# Fitting an antibody to an arginine-rich helical surface

An arginine projected from a helix of the target, a DUF982 domain-containing protein from an unclassified Mesorhizobium. In the starting complex with an antibody Fv, it showed both sides of its chemistry, pairing with a glutamate while packing against a phenylalanine and a leucine. All structures and binding changes described here were computed predictions, not experimental observations.

Target sequence: MDHAHAISLVTMARHAWLNGFPITADVYMRQALRCANRLRDGRYKRQIFVIRNKMRPRVAAALSPSPVGV

Starting Fv: VH: QVQLQQWGAGLLKPSETLSLTCGVYGESISDYFWSWVRQPPGKRLEWIGEILNGGPGEYHPSLKSRVTISLDMSKNQFSLNLTSVTAADTAVYFCARLIDDGTPSFDPWGQGTLVTVSS VL: DIQMTQSPSFVSASVGDRVTITCRASQGIGKFLAWYQQKPGKAPKLVIYAASNLQSGVPSRFSGSGSGTEFTLTISSLQPEDFATYYCQHVAYGPSFGQGTKLEIK

Here is the predicted structure of the unmutated complex.
């Protein structure tokens, strides 16, 4: 439960994101947010929120139902 | 051991605002995501949203225009506000802690509050 | 949304029976799946997390398996206290629950 652990979680999230696993990436980002919160590092927590928000459009698309066929 | 206890008004008229509070006992509210889930009569559980201290709430897209989840560190409580209720919002409402020291899951849950929106 | 579909919707079984409940996700969710038990008038209780890990205090007759899109919950020897509704849930962004499987005494 230190900054190295939070950085590792963000790194794993970026790796999952780049490899086309946006759901896995978001799970790691949630864990990173909790870690930053326990460390009382508000600046790092805000940085993690920014990164996660940039991921959200692709996460939302992955959660959307398939387009309606015609 | 962590326990969640919830309270708030259970009978509403259409257009009113649903307001529920969940008290957290045995642990600080600051270090977990906290969630609201509802269950309409005879139907499946529906996730409403979540909050982590210091962040914005995140909400199910179908509800996010009407829902706010808030966290009060001084009282170790979090709350649900759902505006402009209709009969479709009649459900048992639960608060729950998201544990995610691995794969996320909800444990524990509050006792539930039946909210009825009359016609 | 990732749709979670359970089958069967109902199981009628006797004490001592082996029961298997299936959950299917509309797209791959890895092992990000939990199983809950809910009795009437009560809050859900966590049974299985991470698809296959038994929650503390849950009897060993419960087991979970699967990954990706197909998951199962198995009760190896049904006990009277196991009659309940069972829900699967994915826990990624925008979590959703299956429609439930009601397990009734025969």
């Amino acid at each position: 439960m230190d900054h190295a652990h939070a950085i590792s979680l963000v790194t794993m999230a970026r790796h999952a994101w780049l490899n086309g696993f946006p759901i896995t990436a978001d799970v790691y980002m949630r864990q990173a947010l909790r870690c930053a919160n326990r460390l009382r590092d508000g600046r790092y927590k805000r940085q993690i929120f920014v990164i996660r928000n940039k991921m959200r459009p692709r996460v939302a698309a992955a959660l959307s139902p398939s387009p309606v066929g015609v | 051991q962590v326990q969640l206890q919830q309270w708030g008004a259970g009978l509403l008229k259409p257009s009113e605002t649903l307001s529920l509070t969940c008290g957290v006992y045995g642990e600080s509210i600051s270090d977990y995501f906290w969630s609201w889930v509802r269950q309409p009569p005879g139907k499946r559980l529906e996730w409403i949203g979540e909050i982590l201290n210091g962040g914005p709430g995140e909400y199910h897209p179908s509800l996010k225009s009407r829902v706010t989840i808030s966290l009060d560190m001084s009282k170790n409580q979090f709350s649900l506000n759902l505006t402009s209720v209709t009969a479709a919002d009649t459900a048992v409402y639960f608060c729950a802690r998201l544990i995610d020291d691995g794969t996320p899951s909800f444990d524990p849950w509050g006792q539930g509050t039946l909210v009825t929106v009359s016609s | 949304d990732i749709q979670m579909t359970q089958s069967p919707s109902f199981v009628s079984a006797s004490v001592g029976d082996r029961v298997t409940i299936t959950c299917r996700a509309s797209q791959g969710i890895g092992k990000f799946l939990a199983w809950y038990q809910q009795k009437p008038g009560k809050a859900p209780k966590l049974v299985i997390y991470a698809a296959s890990n038994l929650q503390s205090g849950v009897p060993s007759r419960f087991s979970g398996s699967g990954s990706g899109t197909e998951f199962t919950l198995t009760i190896s020897s049904l006990q009277p206290e196991d009659f309940a509704t069972y829900y699967c849930q994915h826990v990624a962004y925008g979590p959703s629950f299956g429609q439930g499987t009601k397990l009734e005494i025969k």

The prefixes H: and L: mark the antibody's heavy and light chains, while target residues, such as that arginine, Arg30, carry none. Numbering is sequential along each chain. Each variant was made from the reference, the best design up to that point, and compared with it.

## 1. Mutations at H:Ser30 and L:Tyr93

The first variant had leucine in place of H:Ser30 and aspartate in place of L:Tyr93. The serine had made a backbone hydrogen bond with Asn37, and the tyrosine had lain against Arg56, Val59 and Ala60.

Predicted binding was weaker, and neither mutation was kept. No reliable pose emerged. A small, charged aspartate would probably cover valine and alanine poorly, although its effect could not be separated from the leucine's.

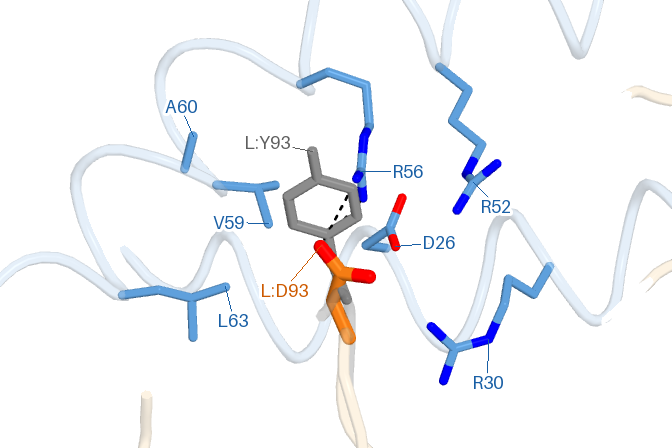
Aspartate (orange) in place of L:Tyr93 (gray), with target residues in blue, including Arg56, Val59 and Ala60. These views use one predicted model apiece and draw its polar contacts as dashes; only those that persist from model to model count as bonds in the text.

## 2. Mutations at H:Asn53 and L:Phe32

Glutamine in place of H:Asn53 was combined with leucine in place of L:Phe32. The asparagine had formed a backbone hydrogen bond with Lys45, while the phenylalanine had covered Ile23, Thr24 and Val27.

Computed binding went down, so the reference stood. The new contacts were uncertain. Because backbone bonds can survive a change of side chain, loss of the broad aromatic ring was the likelier cause.

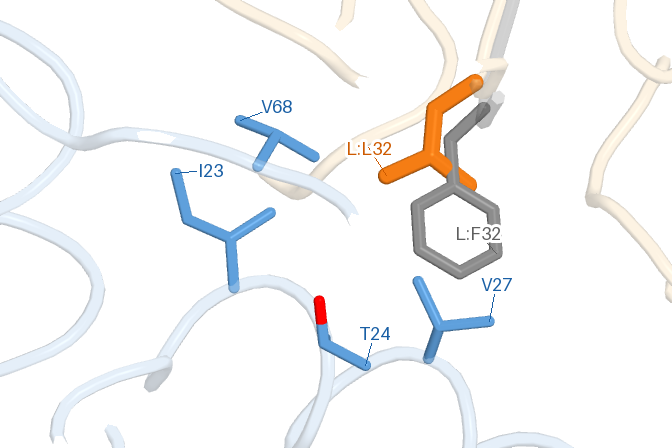
Leucine in place of L:Phe32, with target Ile23, Thr24 and Val27.

## 3. Mutation at H:Asp100

This variant carried tryptophan in place of H:Asp100. The aspartate, in CDR-H3, had packed against Arg34 and formed a salt bridge with it, besides making a backbone hydrogen bond with Gln31.

The mutation was predicted to diminish binding and was dropped. The complex could not be modelled with confidence, but a bulky, largely nonpolar indole may have been hard to accommodate among these polar residues.

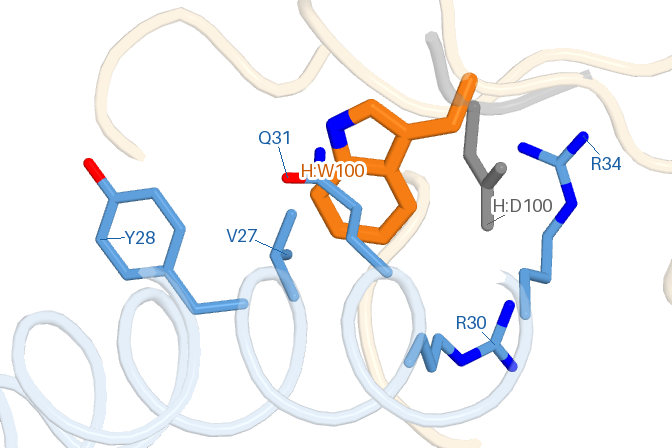
Tryptophan in place of H:Asp100, laid onto the reference pose, with target Arg30, Gln31 and Arg34.

## 4. Methionine at heavy-chain position 33

Methionine in place of H:Phe33 removed a CDR-H1 ring that had rested against Arg30, Leu33 and Arg34.

Predicted affinity was lower, and the phenylalanine stayed. Without a dependable structure, the reason could only be inferred. Methionine is hydrophobic too, but its flexible chain lacks the flat face that suits packing against arginine.

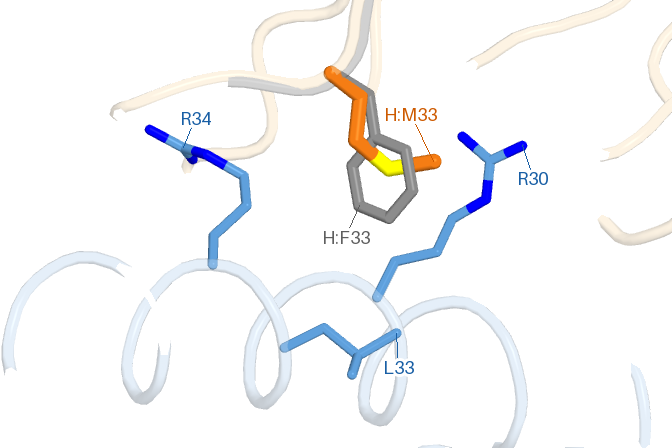
Methionine in place of H:Phe33, superimposed on the reference pose, with target Arg30, Leu33 and Arg34.

## 5. Alanine at heavy-chain position 33

Alanine in place of H:Phe33 left a methyl group where the ring had met Arg30, Leu33 and Arg34.

Predicted binding was again weaker, leaving the reference unchanged. The pose was unresolved, but alanine presumably could not reach across the surface that phenylalanine had covered.

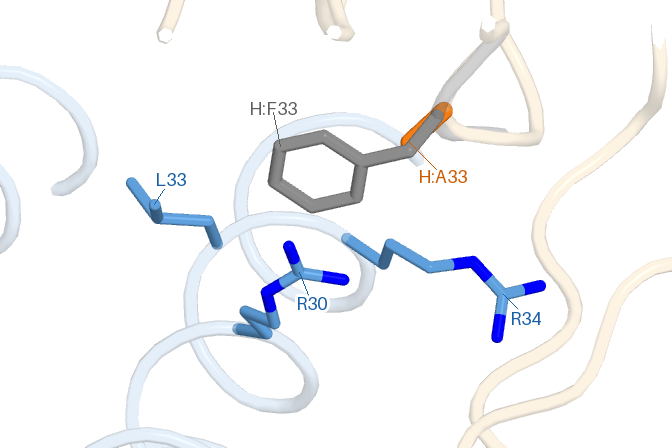
Alanine in place of H:Phe33, laid onto the reference pose, with target Arg30, Leu33 and Arg34.

## 6. Mutations at H:Glu50 and L:His90

Leucine in place of H:Glu50 came with glutamate in place of L:His90. The original glutamate had formed a salt bridge with Arg30, whereas the histidine had no lasting contact with the target.

The pair was predicted to diminish binding and was discarded. No trustworthy pose was obtained. Depriving Arg30 of its counter-charge was a plausible cause, though the new glutamate might also have disturbed CDR-L3.

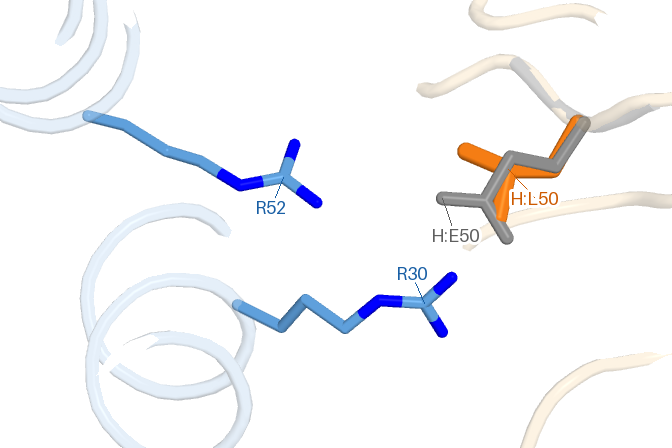
Leucine in place of H:Glu50, overlaid on the reference pose, with target Arg30 and Arg52.

## 7. Mutations at H:Gly102 and L:Phe32

Here leucine stood in place of both H:Gly102 and L:Phe32. The glycine had made a backbone hydrogen bond with Gln31, and the ring had contacted Ile23, Thr24 and Val27.

Predicted affinity was lower, so neither mutation was retained. The binding geometry remained uncertain. Sharing a mutation with variant 2 cast suspicion on the loss of L:Phe32, but that change was never tested alone.

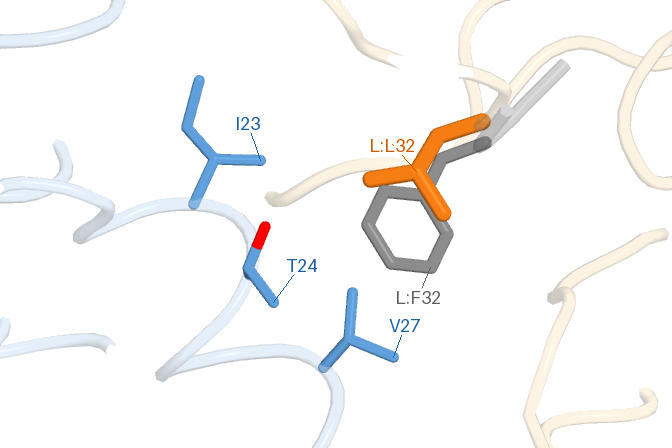
Leucine in place of L:Phe32, beside target Ile23, Thr24 and Val27.

## 8. Mutations at H:Ser30 and H:Asn53

This variant had histidine in place of H:Ser30 and tyrosine in place of H:Asn53. The old residues had made backbone hydrogen bonds with Asn37 and Lys45, respectively.

Computed binding was about the same, and the reference remained. Both bonds survived. H:His30 also packed against Asn37 and Arg40 and hydrogen-bonded to the latter, H:Tyr53 added a backbone bond with Asn37, and H:Asp31 gained a salt bridge with Arg38. Perhaps these polar contacts merely repaid the cost of displacing water.

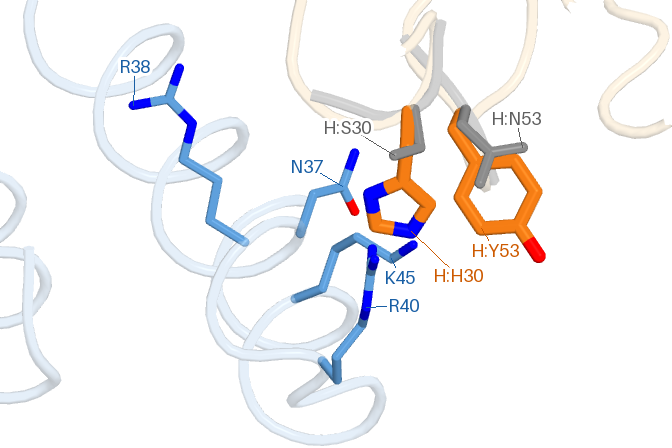
Histidine in place of H:Ser30 and tyrosine in place of H:Asn53, with target Asn37, Arg38, Arg40 and Lys45.

## 9. Mutations at H:Asn53 and L:Gln27

Glutamine in place of H:Asn53, the backbone partner of Lys45, was paired with valine in place of L:Gln27, which had only brushed Leu63 and Ser64.

Predicted affinity was essentially unchanged, and the pair was not adopted. H:Gln53 made backbone bonds with Asn37 and Lys45 and a further hydrogen bond to Lys45, while the valine grazed Ala62. This tolerance of glutamine suggested that the light-chain mutation had been the liability in variant 2.

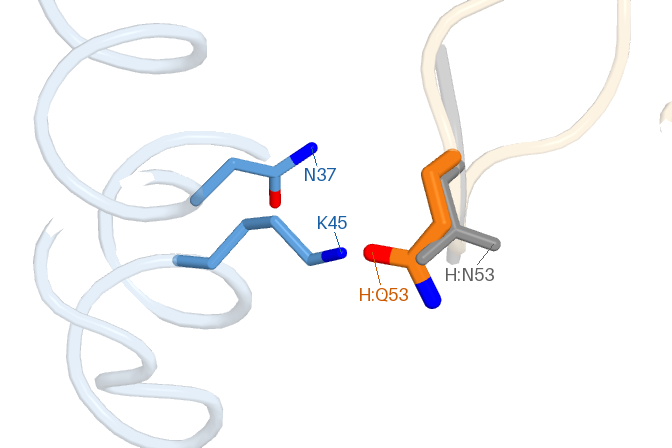
Glutamine in place of H:Asn53, with target Asn37 and Lys45.

## 10. Mutation at H:Gly55

Leucine in place of H:Gly55 added a side chain at a CDR-H2 position that had scarcely reached Phe49.

Predicted binding was stronger, and this variant became the reference. The leucine packed against Leu33, Lys45 and Phe49, probably burying nonpolar surface that glycine had left open. Elsewhere, H:Asp31 gained a salt bridge with Arg38, and H:Asp100 settled against Gln31.

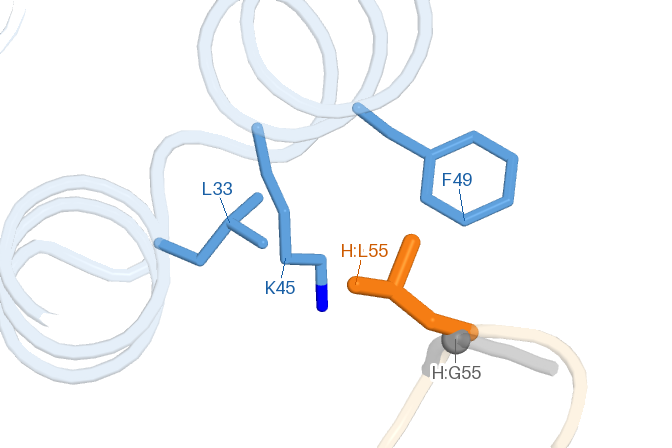
Leucine in place of H:Gly55, with target Leu33, Lys45 and Phe49.

## 11. Glutamine at heavy-chain position 33

With H:Leu55 carried forward, glutamine was put in place of H:Phe33, the ring lying against Arg30, Leu33 and Arg34.

Computed binding went down sharply, and the mutation was rejected. No convincing pose was found. A polar amide was probably a poor substitute for the aromatic face, in keeping with the methionine and alanine results.

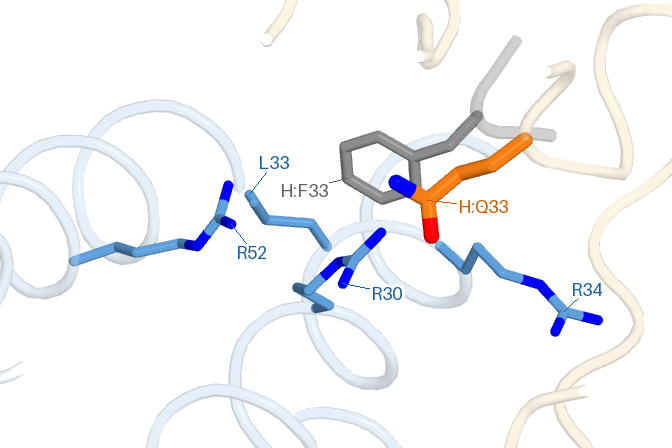
Glutamine in place of H:Phe33, with target Arg30, Leu33 and Arg34.

## 12. Mutations at H:Asp100 and H:Gly102

Glycine in place of H:Asp100 accompanied arginine in place of H:Gly102. In the reference, both old residues had met Gln31, the aspartate by packing and the glycine through a backbone hydrogen bond.

Predicted binding held roughly level, so the reference stood. H:Gly100 took over the backbone bond with Gln31, and H:Arg102 lay against Met12. L:Phe32 gained contact with Tyr28, but H:Asp31 lost its bonds to Arg34 and Arg38. Gains and losses may have cancelled, and in this setting the aspartate's charge appeared dispensable.

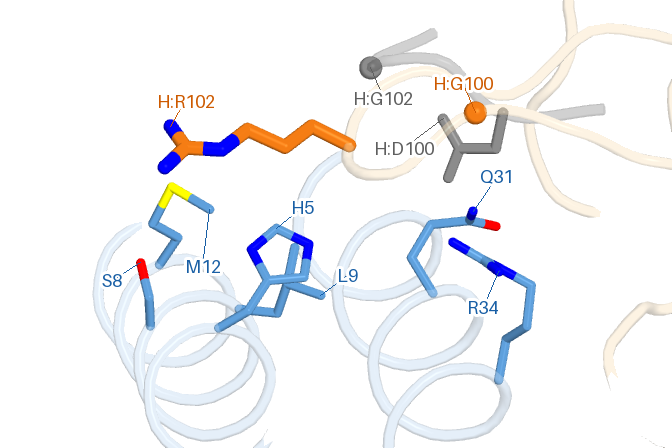
Glycine in place of H:Asp100 and arginine in place of H:Gly102, with target Met12, Gln31 and Arg34.

## 13. Mutations at H:Asp100 and L:Phe32

This variant carried leucine in place of H:Asp100 and tyrosine in place of L:Phe32. The aspartate had rested on Gln31, and the phenylalanine on Thr24 and Val27.

Predicted affinity was far lower, and both mutations were dropped. New contacts could not be assigned reliably. Leucine, like tryptophan earlier, may have put nonpolar bulk in a polar site, although the tyrosine's hydroxyl could also have been responsible.

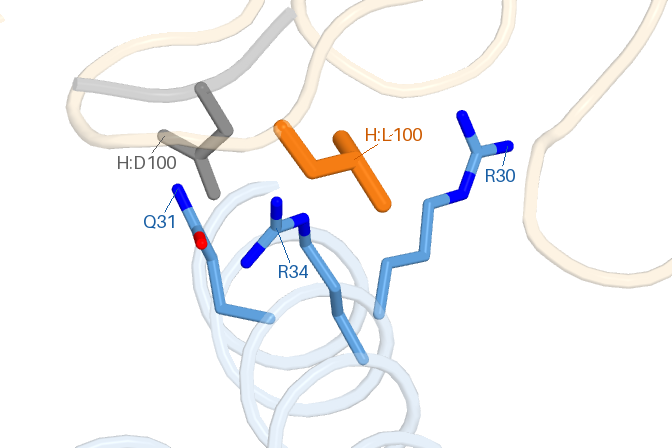
Leucine in place of H:Asp100, with target Arg30, Gln31 and Arg34.

## 14. Mutation at H:Pro104

Threonine in place of H:Pro104 removed a rigid CDR-H3 residue that had packed against Val27.

Computed binding went up, and the threonine joined H:Leu55 in the reference. It only skimmed Arg30, so its own contacts did not explain the gain. Removing proline may instead have let the loop resettle: H:Asp101 and H:Gly102 gained backbone bonds with Gln31 and Arg30, respectively, and H:Asp100 replaced H:Asp31 as the salt-bridge partner of Arg38. A bridge between H:Glu50 and Arg52 was lost.

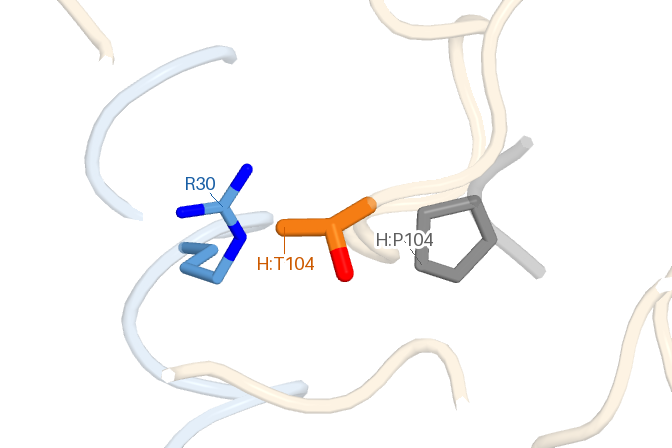
Threonine in place of H:Pro104, with the old binder laid onto the new pose near target Arg30.

## 15. Mutations at H:Glu58 and H:Leu98

Aspartate in place of H:Glu58 came with glutamate in place of H:Leu98. H:Glu58 had packed against Phe49 and formed a salt bridge with Arg56, while the leucine by now had only marginal contact with Arg30.

The pair was predicted to boost binding, and both entered the reference. The shorter H:Asp58 kept the Arg56 bridge without the Phe49 contact, and H:Glu98 formed a salt bridge with Arg30. Backbone bonds with Asn37 and Arg34 also appeared, while some packing was lost. Better charge pairing around Arg30 was a likely reason, but neither mutation was tested separately.

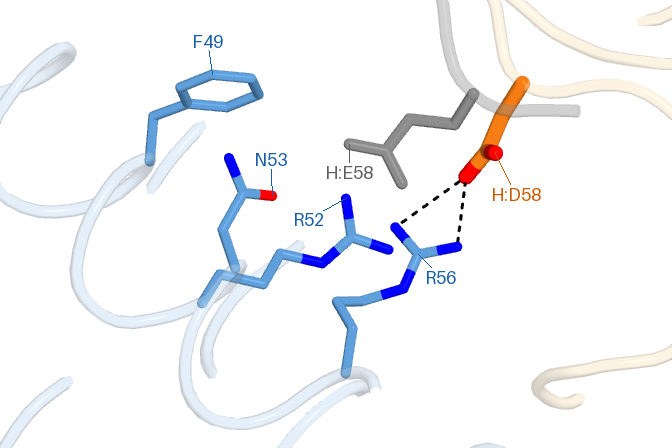
Aspartate in place of H:Glu58, with target Phe49, Arg52 and Arg56.

## 16. Mutation at H:Gly54

Lysine was put in place of H:Gly54, a CDR-H2 residue that had lightly touched Lys45.

Predicted binding was weaker, so the glycine stayed. The new lysine likewise hardly touched Lys45. Although some contacts appeared elsewhere, H:Tyr32 lost its packing against Arg34, and H:Leu55 against Leu33. Charge repulsion or the loss of glycine's backbone freedom may have shifted the loops.

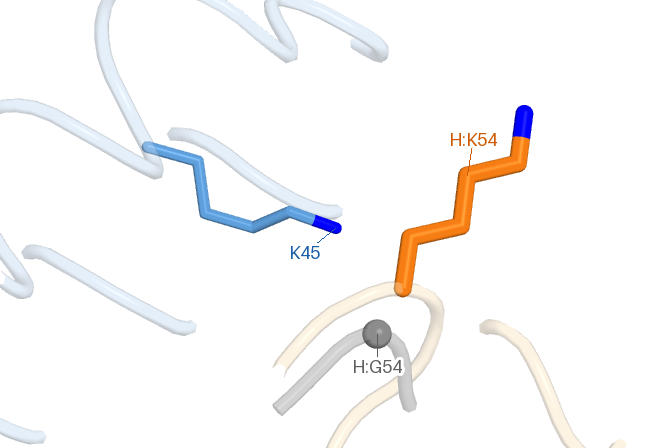
Lysine in place of H:Gly54, with target Lys45.

## The final design and the target's preferences

The best design was variant 15, whose predicted binding was far stronger than that of the starting Fv. It carried leucine in place of H:Gly55, aspartate in place of H:Glu58, glutamate in place of H:Leu98 and threonine in place of H:Pro104.

Final Fv: VH: QVQLQQWGAGLLKPSETLSLTCGVYGESISDYFWSWVRQPPGKRLEWIGEILNGLPGDYHPSLKSRVTISLDMSKNQFSLNLTSVTAADTAVYFCAREIDDGTTSFDPWGQGTLVTVSS VL: DIQMTQSPSFVSASVGDRVTITCRASQGIGKFLAWYQQKPGKAPKLVIYAASNLQSGVPSRFSGSGSGTEFTLTISSLQPEDFATYYCQHVAYGPSFGQGTKLEIK

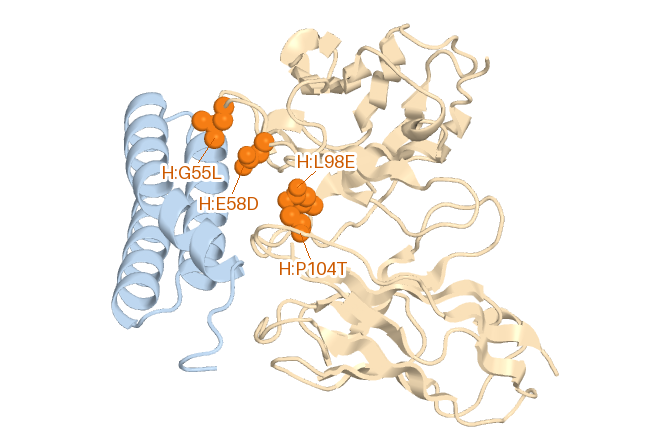
The final complex, with the target pale blue, the binder pale orange and the side chains that differ from the start as orange spheres.

The predictions favored acidic partners for the target's arginines: H:Glu50 and H:Glu98 at Arg30, and H:Asp58 at Arg56. They also favored an aromatic face at H:Phe33 against Arg30 and Arg34, a hydrophobic H:Leu55 over Leu33 and Phe49, and threonine rather than proline at H:104, with CDR-H3 making backbone bonds to the helix. On the less direct evidence of paired mutations, they favored keeping L:Phe32 on the Ile23 and Val27 patch and L:Tyr93 on Val59 and Ala60.

Extra polar contacts from H:30 and H:53 brought no clear predicted benefit. The predictions argued against replacing H:Phe33, placing a bulky hydrophobic residue at H:100, or introducing lysine at H:54 beside the target's Lys45.